Student: Which surface of the target does this antibody Fv cover?

Tutor: The target is a DUF1735 domain-containing protein from Bacteroidota. The Fv covers a stretch of beta strand and neighboring loops that mix hydrophobic and charged residues. Every structure and binding outcome here is a computational prediction, not a measurement.

Student: These are the sequences, numbered sequentially along each chain.

Target: MAITLWSACKKDYPVDEDGLLITSRTECYVSNFELLGTDYVTVRTKAAVIDTLAQTIRVEVFNGTDLKNLYPQFSLITDAKLDPKIVGKVDFSNLASPKVWTVVSGNRQVRKPYTVYITVQPR

Starting Fv: VH: QVQLVQSGAEVKKPGASVKVSCKGSGYTFNDYAIHWVRQAPGQRLEWIGEIRHKYGEIWYNQKFKGRVTLTVDISASTAYMELSSLRSEDTAVYYCARKKLAKKPENGLDVWGQGTLVTVSS VL: DVVMTQSPLSLPVTPGEPASISCRSSQSLLLFNGNNYLNWYLQKPGQSPQLLIYGGSNRFSGVPDRFSGSGSGTDFTLKISRVEAEDVGVYYCMQGFELPRTFGQGTKVEIK

Modelled complex:
Amino acid sequence: MAITLWSACKKDYPVDEDGLLITSRTECYVSNFELLGTDYVTVRTKAAVIDTLAQTIRVEVFNGTDLKNLYPQFSLITDAKLDPKIVGKVDFSNLASPKVWTVVSGNRQVRKPYTVYITVQPR
Amino acid sequence: QVQLVQSGAEVKKPGASVKVSCKGSGYTFNDYAIHWVRQAPGQRLEWIGEIRHKYGEIWYNQKFKGRVTLTVDISASTAYMELSSLRSEDTAVYYCARKKLAKKPENGLDVWGQGTLVTVSS
Amino acid sequence: DVVMTQSPLSLPVTPGEPASISCRSSQSLLLFNGNNYLNWYLQKPGQSPQLLIYGGSNRFSGVPDRFSGSGSGTDFTLKISRVEAEDVGVYYCMQGFELPRTFGQGTKVEIK
């Protein structure tokens, strides 16, 4: 199916519901994933492993981390956004049910869900 | 009074890193995104990146090729910009500025920090 | 990247006279909501930039009414109806349309 983009040369460019410009970019990926505790210090033992083909983020956190009160942060490719929006702390304590955020491209046409897998560093 | 107060001037050698702080006061810090902008001598203002810390979203100017890291300590109402692998061409005044998180994307950067001079010389 | 081009780059003015600064963008900055993603900033000597105009034509709170913004799409103008001594500095247009955000070269306004 061919997607015909509306030419914006002589027309208003659309803005999405988050107040973000809708562009022609199709890229949908995460370049970095950070995970902060309530003190806003990283709980990661090392950089997250991001696989843009499998659409997974694998992160190891320190033993003893309070998994119920974490602040995830996504570094996104130009013009992309997250769905759903992160508001406040996120509870990652159910390791058997990994959380998913969808990266939505600048043109809002390409959607790629990313699954976040958390492992806890052994004692 | 609404203000953004930045850390003091820095002198660095090539290859080092610098971390500039930007403390907000007089407003609800989480209601605003923080932008970083620099101005090299005799050059125009250059956008570095934006952090929407309330929503966990960060965007960078690709020109910096992963050398920039933006963070926020919400409890201290303080944003940070770290620039690594410094070069002489990174000599500039670095500004933080806020933009209201609202459905009006045409809003501007309405409050700026006083600027932090970073000098990179051998 | 969206290229922002200002003219003139230097603008000597006599106090009490009008001044006009042009800003052109390489892409239209006009949105479906009828607003333009164009801001104007003034950087006075030794100071950080301050917001004058947002959305192409809206004066920011506390900005004197002698400043006005006009234009749409790719062509924008900042006008000062009667220049005062406190208006000296460098004026920048900025597009908020796409990433990376980009600024014009600046227009230095000075009293002759």
């Amino acid at each position: 199916m061919a997607i015909t983009l509306w030419s914006a040369c002589k027309k208003d460019y659309p803005v999405d519901e988050d107040g973000l410009l809708i562009t022609s970019r199709t890229e949908c990926y995460v370049s970095n994933f950070e995970l902060l505790g309530t003190d806003y210090v990283t709980v990661r033992t090392k950089a997250a492993v991001i696989d843009t083909l499998a659409q997974t983020i694998r992160v190891e956190v320190f033993n003893g981390t309070d998994l119920k009160n974490l602040y995830p942060q996504f570094s996104l490719i130009t013009d992309a956004k997250l769905d759903p929006k992160i508001v406040g702390k996120v509870d990652f304590s159910n390791l058997a049910s990994p959380k998913v955020w969808t990266v939505v491209s600048g043109n809002r046409q390409v959607r790629k869900p990313y699954t976040v897998y958390i492992t806890v560093q052994p004692r | 009074q609404v203000q953004l107060v930045q850390s003091g001037a820095e002198v660095k050698k090539p290859g080092a890193s610098v971390k500039v702080s930007c403390k907000g006061s007089g407003y609800t810090f989480n209601d605003y995104a923080i932008h970083w902008v620099r101005q090299a001598p005799g050059q125009r203002l250059e956008w570095i990146g934006e952090i929407r810390h309330k929503y966990g979203e960060i965007w960078y100017n690709q020109k910096f090729k992963g050398r920039v890291t933006l963070t926020v300590d919400i409890s201290a109402s303080t944003a940070y910009m770290e620039l690594s692998s410094l070069r002489s061409e990174d000599t500039a005044v670095y500004y933080c500025a806020r933009k209201k998180l609202a459905k009006k994307p045409e809003n501007g950067l309405d409050v700026w920090g006083q600027g932090t001079l970073v000098t990179v010389s051998s | 990247d969206v290229v922002m081009t200002q003219s003139p780059l230097s603008l000597p003015v006599t106090p009490g006279e009008p001044a006009s600064i042009s800003c052109r963008s390489s892409q239209s900055l006009l949105l479906f909501n009828g607003n333009n993603y164009l801001n104007w900033y003034l950087q006075k000597p030794g100071q950080s930039p301050q917001l004058l105009i947002y959305g192409g034509s809206n004066r920011f709170s506390g900005v004197p009414d002698r400043f006005s913004g006009s234009g749409s799409g790719t062509d924008f103008t900042l006008k000062i109806s009667r220049v005062e001594a406190e208006d000296v500095g460098v004026y920048y247009c900025m597009q908020g349309f796409e990433l990376p955000r980009t600024f014009g070269q600046g227009t230095k306004v000075e009293i002759k």

We'll label binder residues heavy or light, and call the best design so far the template. Heavy A102, in CDR-H3, has no steady target contact. Where does the A102R variant land relative to the template?

Tutor: Below it, in the predictions. No reliable pose emerges, so contacts cannot explain the drop. Alanine stays.

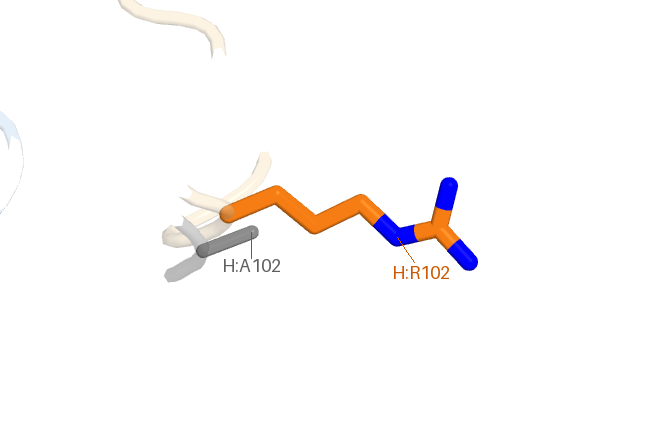
Heavy A102R, with the old side chain gray and the new one orange; target residues, blue in close-ups, are too distant to appear. Here and below, any dashes link polar atoms that lie close in one sampled model; only those that persist from model to model count as bonds in the text.

Student: Light E98, in CDR-L3, grazes target L21. Is the binder worse after E98T?

Tutor: No, it is predicted to bind about the same. Threonine only brushes target R25, T78 and D79, apparently exchanging one marginal contact for others. The template keeps glutamate.

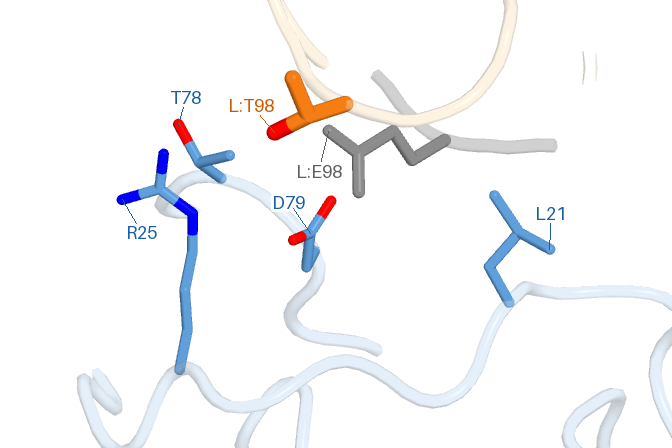
Light E98T with target L21, R25, T78 and D79.

Student: Heavy I58, in CDR-H2, forms backbone hydrogen bonds with the target strand at F74 and L76. What happens to binding with I58Y?

Tutor: It is expected to go down. Tyrosine reaches target N32 and E34, hydrogen bonding to N32, but the pose shifts and its backbone bond to L76 disappears. Heavy Y55 also loses target V87, and heavy I74 loses target Y40. The larger ring probably disturbs the strand pairing, so isoleucine stays.

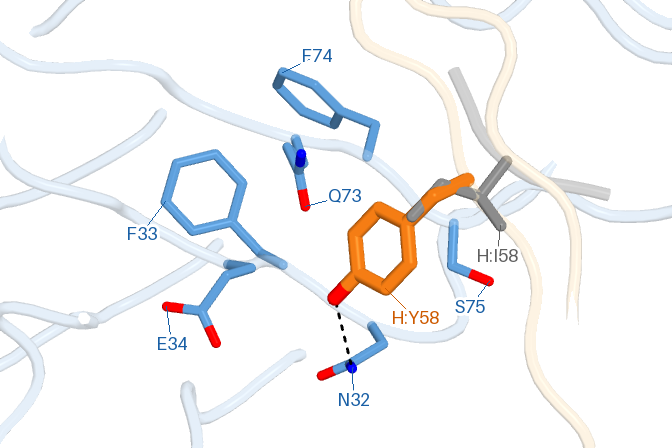
Heavy I58Y with target N32, E34, Q73, F74 and S75.

Student: Heavy Y55, in CDR-H2, rests against target K85 and V87. Is Y55K positive, negative or null for affinity?

Tutor: Strongly negative, by prediction, with no dependable pose. Lysine removes a broad packing surface and could put positive charge beside target K85; either might explain the loss.

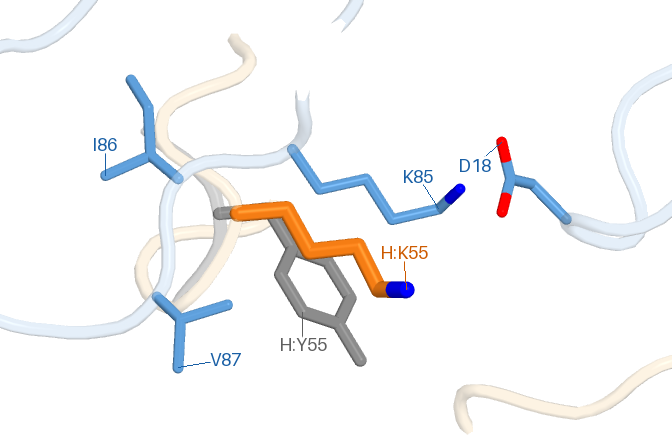
Heavy Y55K with target D18, K85, I86 and V87.

Student: Its neighbor, heavy G56, makes a backbone hydrogen bond with target F74. Where does G56P land?

Tutor: Far below the template in predicted binding, and the complex cannot be placed with confidence. Proline lacks an amide hydrogen and restricts the backbone, both plausible obstacles to strand pairing.

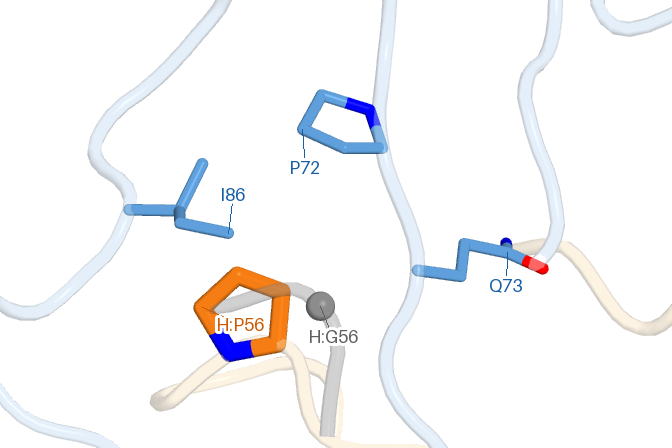
Heavy G56P with target P72, Q73 and I86.

Student: Light Y37, in CDR-L1, makes no consistent target contact. Does Y37L make a worse binder?

Tutor: No, it is predicted to bind better and becomes the template. Leucine meets target L21, while heavy K103 gains a hydrogen bond to the target E17 backbone. The smaller hydrophobic side chain probably fits against this loop more comfortably than tyrosine.

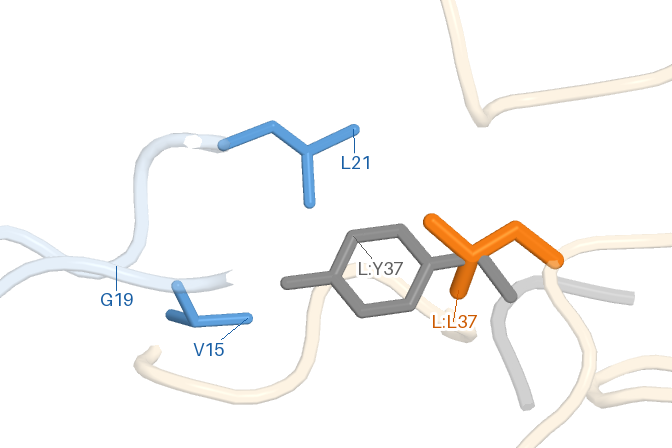
Light Y37L with target V15, G19 and L21.

Student: Heavy I34, in CDR-H1, has no steady contact, while light F32, in CDR-L1, lies against target Y13 and P14. What happens with heavy I34M and light F32S together?

Tutor: Predicted binding goes up, and both enter the template. Methionine still makes no steady contact. Serine meets target D12, and light L31 shifts from target V15 to L21. A small polar residue may suit the aspartate, but neither substitution can be credited alone.

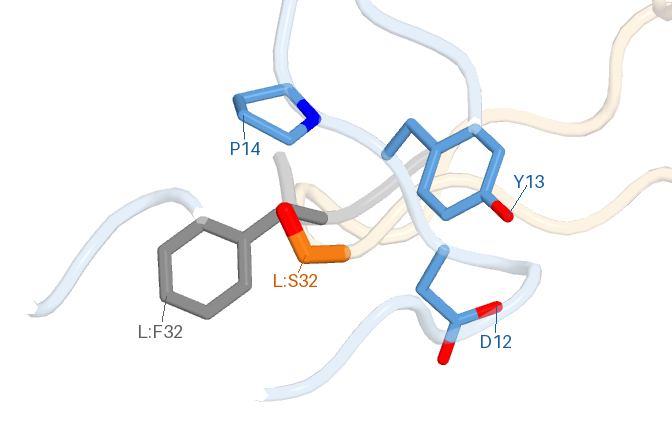
Light F32S with target D12, Y13 and P14.

Student: Back at heavy G56, with its backbone bond to target F74, how would you rate G56R for affinity?

Tutor: Null, as modelled. Arginine keeps that bond and lies against target Y71, P72, Q73 and I86. There seems to be room for a flexible side chain, but the added contacts bring no clear benefit. Glycine stays.

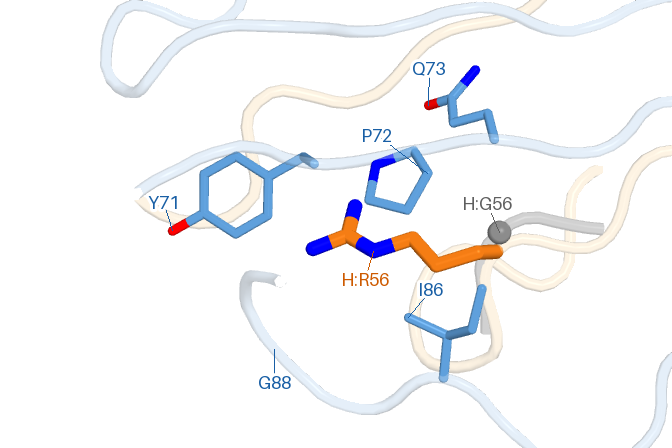
Heavy G56R with target Y71, P72, Q73 and I86.

Student: Light Q27, in CDR-L1, touches target K11 and hydrogen bonds to it. Where does Q27Y land?

Tutor: On par with the template in the predictions, and it is not kept. Tyrosine loses the hydrogen bond and only skims K11, suggesting that this bond contributes little.

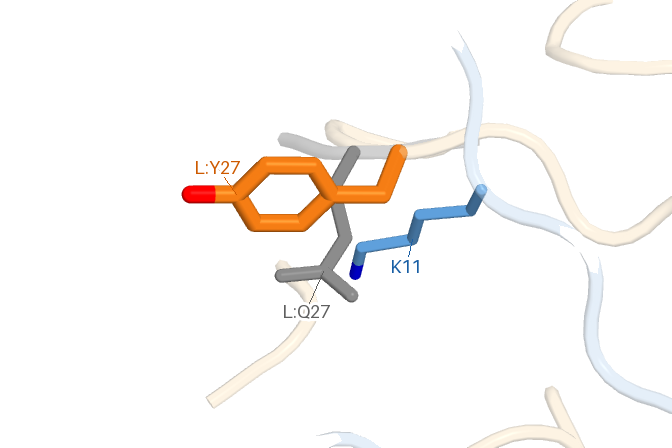
Light Q27Y with target K11.

Student: Light F97, in CDR-L3, also leans on target K11 in this template. Is the binder worse after F97L?

Tutor: No, computed binding is about the same. Leucine contacts target Y13 instead, and heavy R52 gains a hydrogen bond to the target D18 backbone. The aromatic ring appears dispensable, though the template retains it.

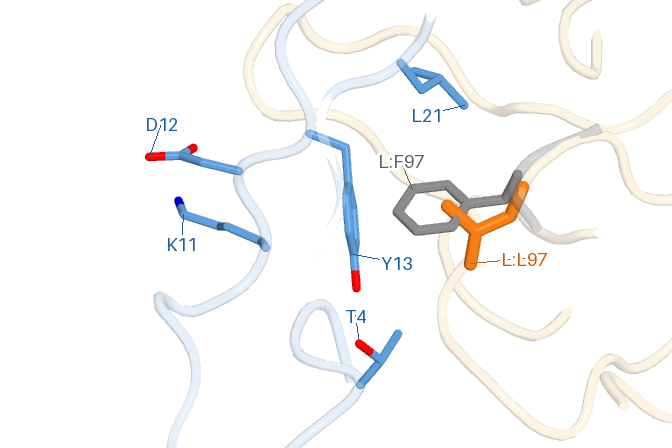
Light F97L with target K11, D12, Y13 and L21.

Student: What happens to binding when heavy G56, the backbone partner of target F74, takes the substitution G56I?

Tutor: It is predicted to fall sharply, leaving no trustworthy pose. Since arginine is tolerated, size alone is an unlikely cause. Isoleucine branches right beside the backbone, which may crowd the pairing.

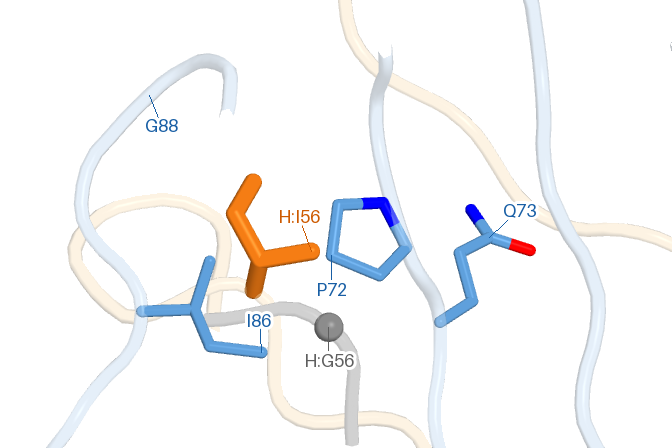
Heavy G56I with target P72, Q73, I86 and G88.

Student: Light L99, in CDR-L3, sits against target T78. Is L99K positive, negative or null for affinity?

Tutor: Positive, the predictions say, and it joins the template. Lysine keeps the T78 contact, adds a salt bridge to target D79, and hydrogen bonds through its backbone to target R25. Light E98 also gains a salt bridge to target K11 and a hydrogen bond to Y13. Lysine's hydrocarbon stem probably replaces leucine's packing while its tip pairs with the acid.

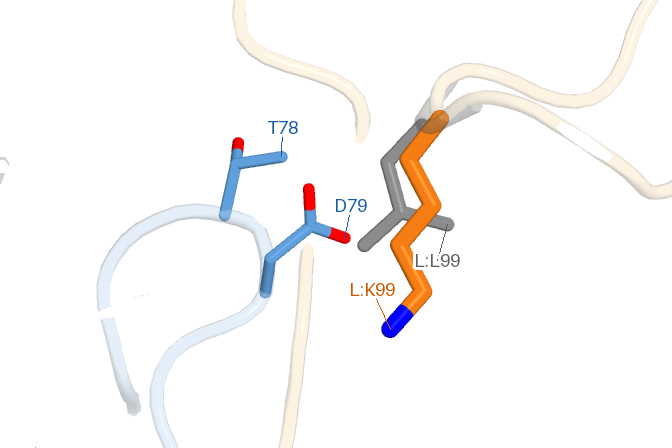
Light L99K with target T78 and D79.

Student: Heavy G56 still bonds to the target F74 backbone. Where does G56D land against this template?

Tutor: Far below it, as computed. Aspartate keeps the bond and touches target P72, Q73 and I86, much as arginine does, while light E98 loses its links to target K11 and Y13. The local contacts don't explain so large a drop. Perhaps a short side chain partly buries its charge, whereas arginine can reach water.

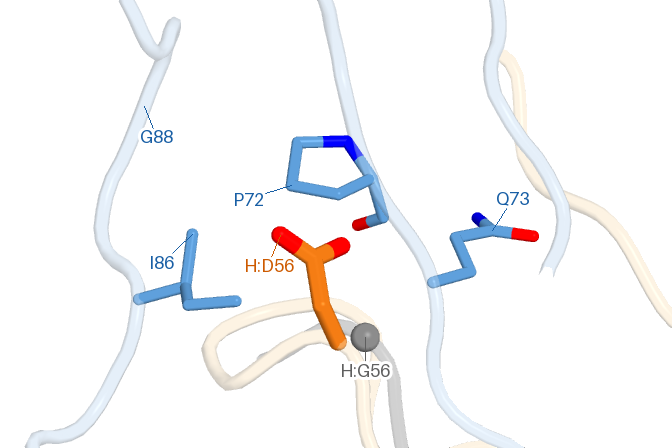
Heavy G56D with target P72, Q73, I86 and G88.

Student: Heavy E57, in CDR-H2, nestles against target L76 and L82 and hydrogen bonds to the L82 backbone. Is the binder worse after E57D?

Tutor: Yes, it is expected to bind worse. Aspartate loses that bond and scarcely reaches target F74 and L76. The charge is unchanged, so glutamate's extra length probably matters.

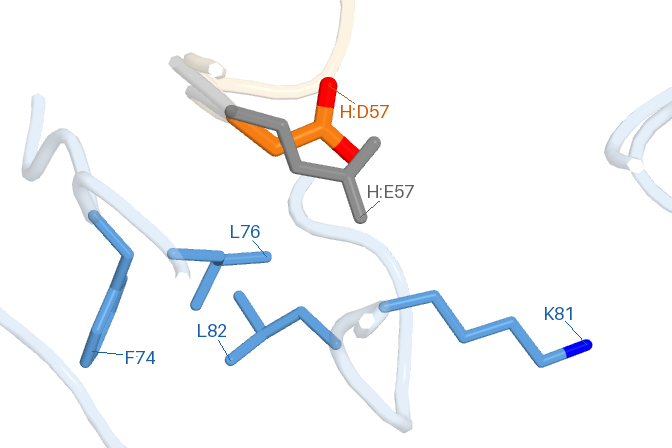
Heavy E57D with target F74, L76, K81 and L82.

Student: With heavy E57 still against target L76 and L82, what happens in the E57R variant?

Tutor: Predicted binding drops steeply, and no convincing pose forms. Arginine is bulkier and cannot accept a hydrogen bond as glutamate does. Its charge may also be unwelcome near target K81 and K85.

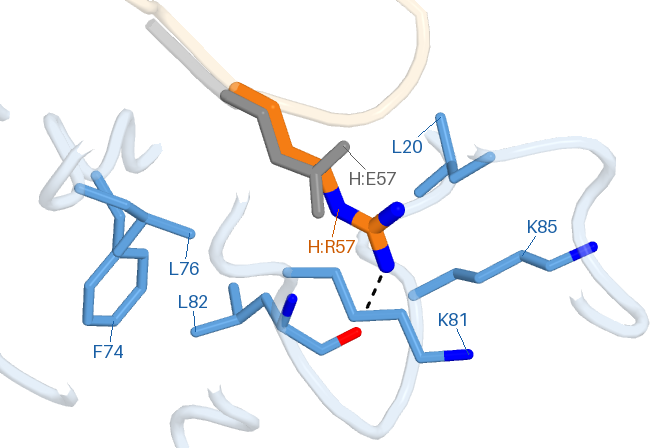
Heavy E57R with target L76, K81, L82 and K85.

Student: Heavy K54, in CDR-H2, makes only glancing contact with target I86, V87 and G88. How does K54I rate for affinity?

Tutor: Negative, by prediction. Isoleucine gains a backbone hydrogen bond with G88, but light E98 loses its salt bridge to target K11 and light K99 loses contact with target T78. Those distant losses may outweigh the local gain.

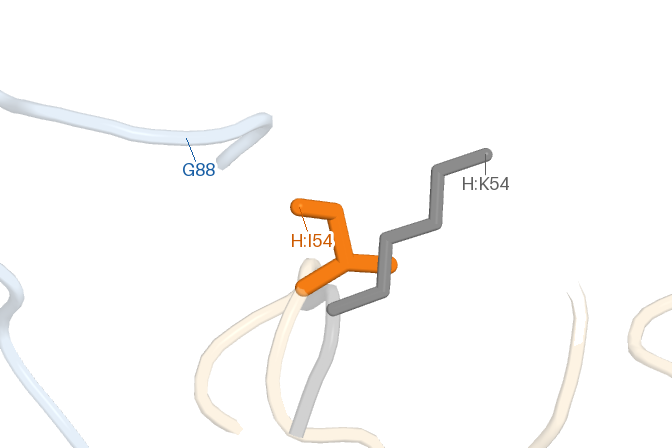
Heavy K54I with target G88.

Student: Heavy K54 still skirts that loop, and light L31, in CDR-L1, rests on target Y13 and L21. Where does heavy K54S with light L31Y land?

Tutor: Below the template in predicted binding. Serine brushes the same loop, while tyrosine contacts target V15 and L21. Heavy Y55 loses target V87, and light E98 loses its bonds to target K11 and Y13. These losses may account for the drop, but either substitution could be responsible.

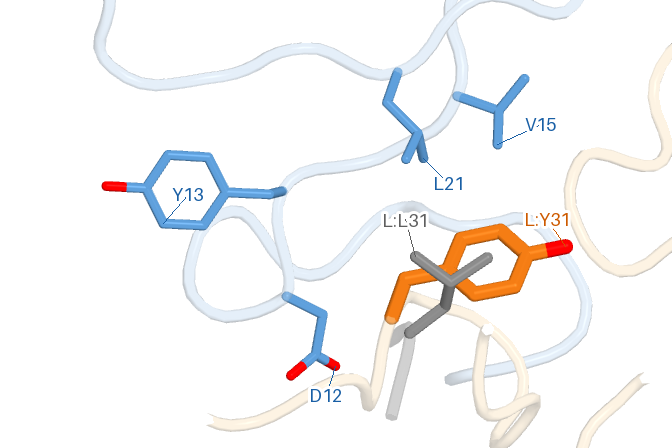
Light L31Y with target D12, Y13, V15 and L21.

Student: Which design is best overall?

Tutor: The one carrying heavy I34M with light F32S, Y37L and L99K. It is predicted to bind far better than the start.

Final Fv: VH: QVQLVQSGAEVKKPGASVKVSCKGSGYTFNDYAMHWVRQAPGQRLEWIGEIRHKYGEIWYNQKFKGRVTLTVDISASTAYMELSSLRSEDTAVYYCARKKLAKKPENGLDVWGQGTLVTVSS VL: DVVMTQSPLSLPVTPGEPASISCRSSQSLLLSNGNNLLNWYLQKPGQSPQLLIYGGSNRFSGVPDRFSGSGSGTDFTLKISRVEAEDVGVYYCMQGFEKPRTFGQGTKVEIK

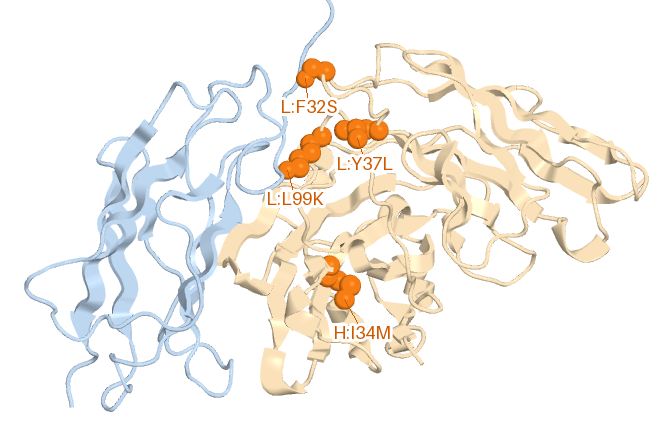
The final complex, with the target pale blue, the binder pale orange and side chains that differ from the start as orange spheres.

Student: What does this target want from a binder?

Tutor: The predictions favor a CDR-H2 whose backbone pairs with target F74 and L76 through heavy G56 and I58. Around that pairing, they favor tyrosine at heavy 55 against target K85 and V87, and glutamate at heavy 57 to reach target L82. Heavy W59 covers target L20, L76 and T78, and heavy framework residues 73 to 75 meet target Y40, though no variant tests these positions.

On the light chain, they favor leucine at 37 against target L21 and lysine at 99 beside target D79. Serine at light 32 hydrogen bonds to target D12 in the final model, but is supported only together with heavy I34M. Light 27, 97 and 98 tolerate the substitutions tried, although light E98T is assessed before that glutamate gains its bonds.

The predictions argue against proline, isoleucine or aspartate at heavy 56, shortening or reversing the charge of heavy E57, lysine at heavy 55, tyrosine at heavy 58 and isoleucine at heavy 54. Overall, they favor preserving the heavy-chain strand pairing while matching light-chain side chains to the hydrophobic and acidic spots on the target's loops.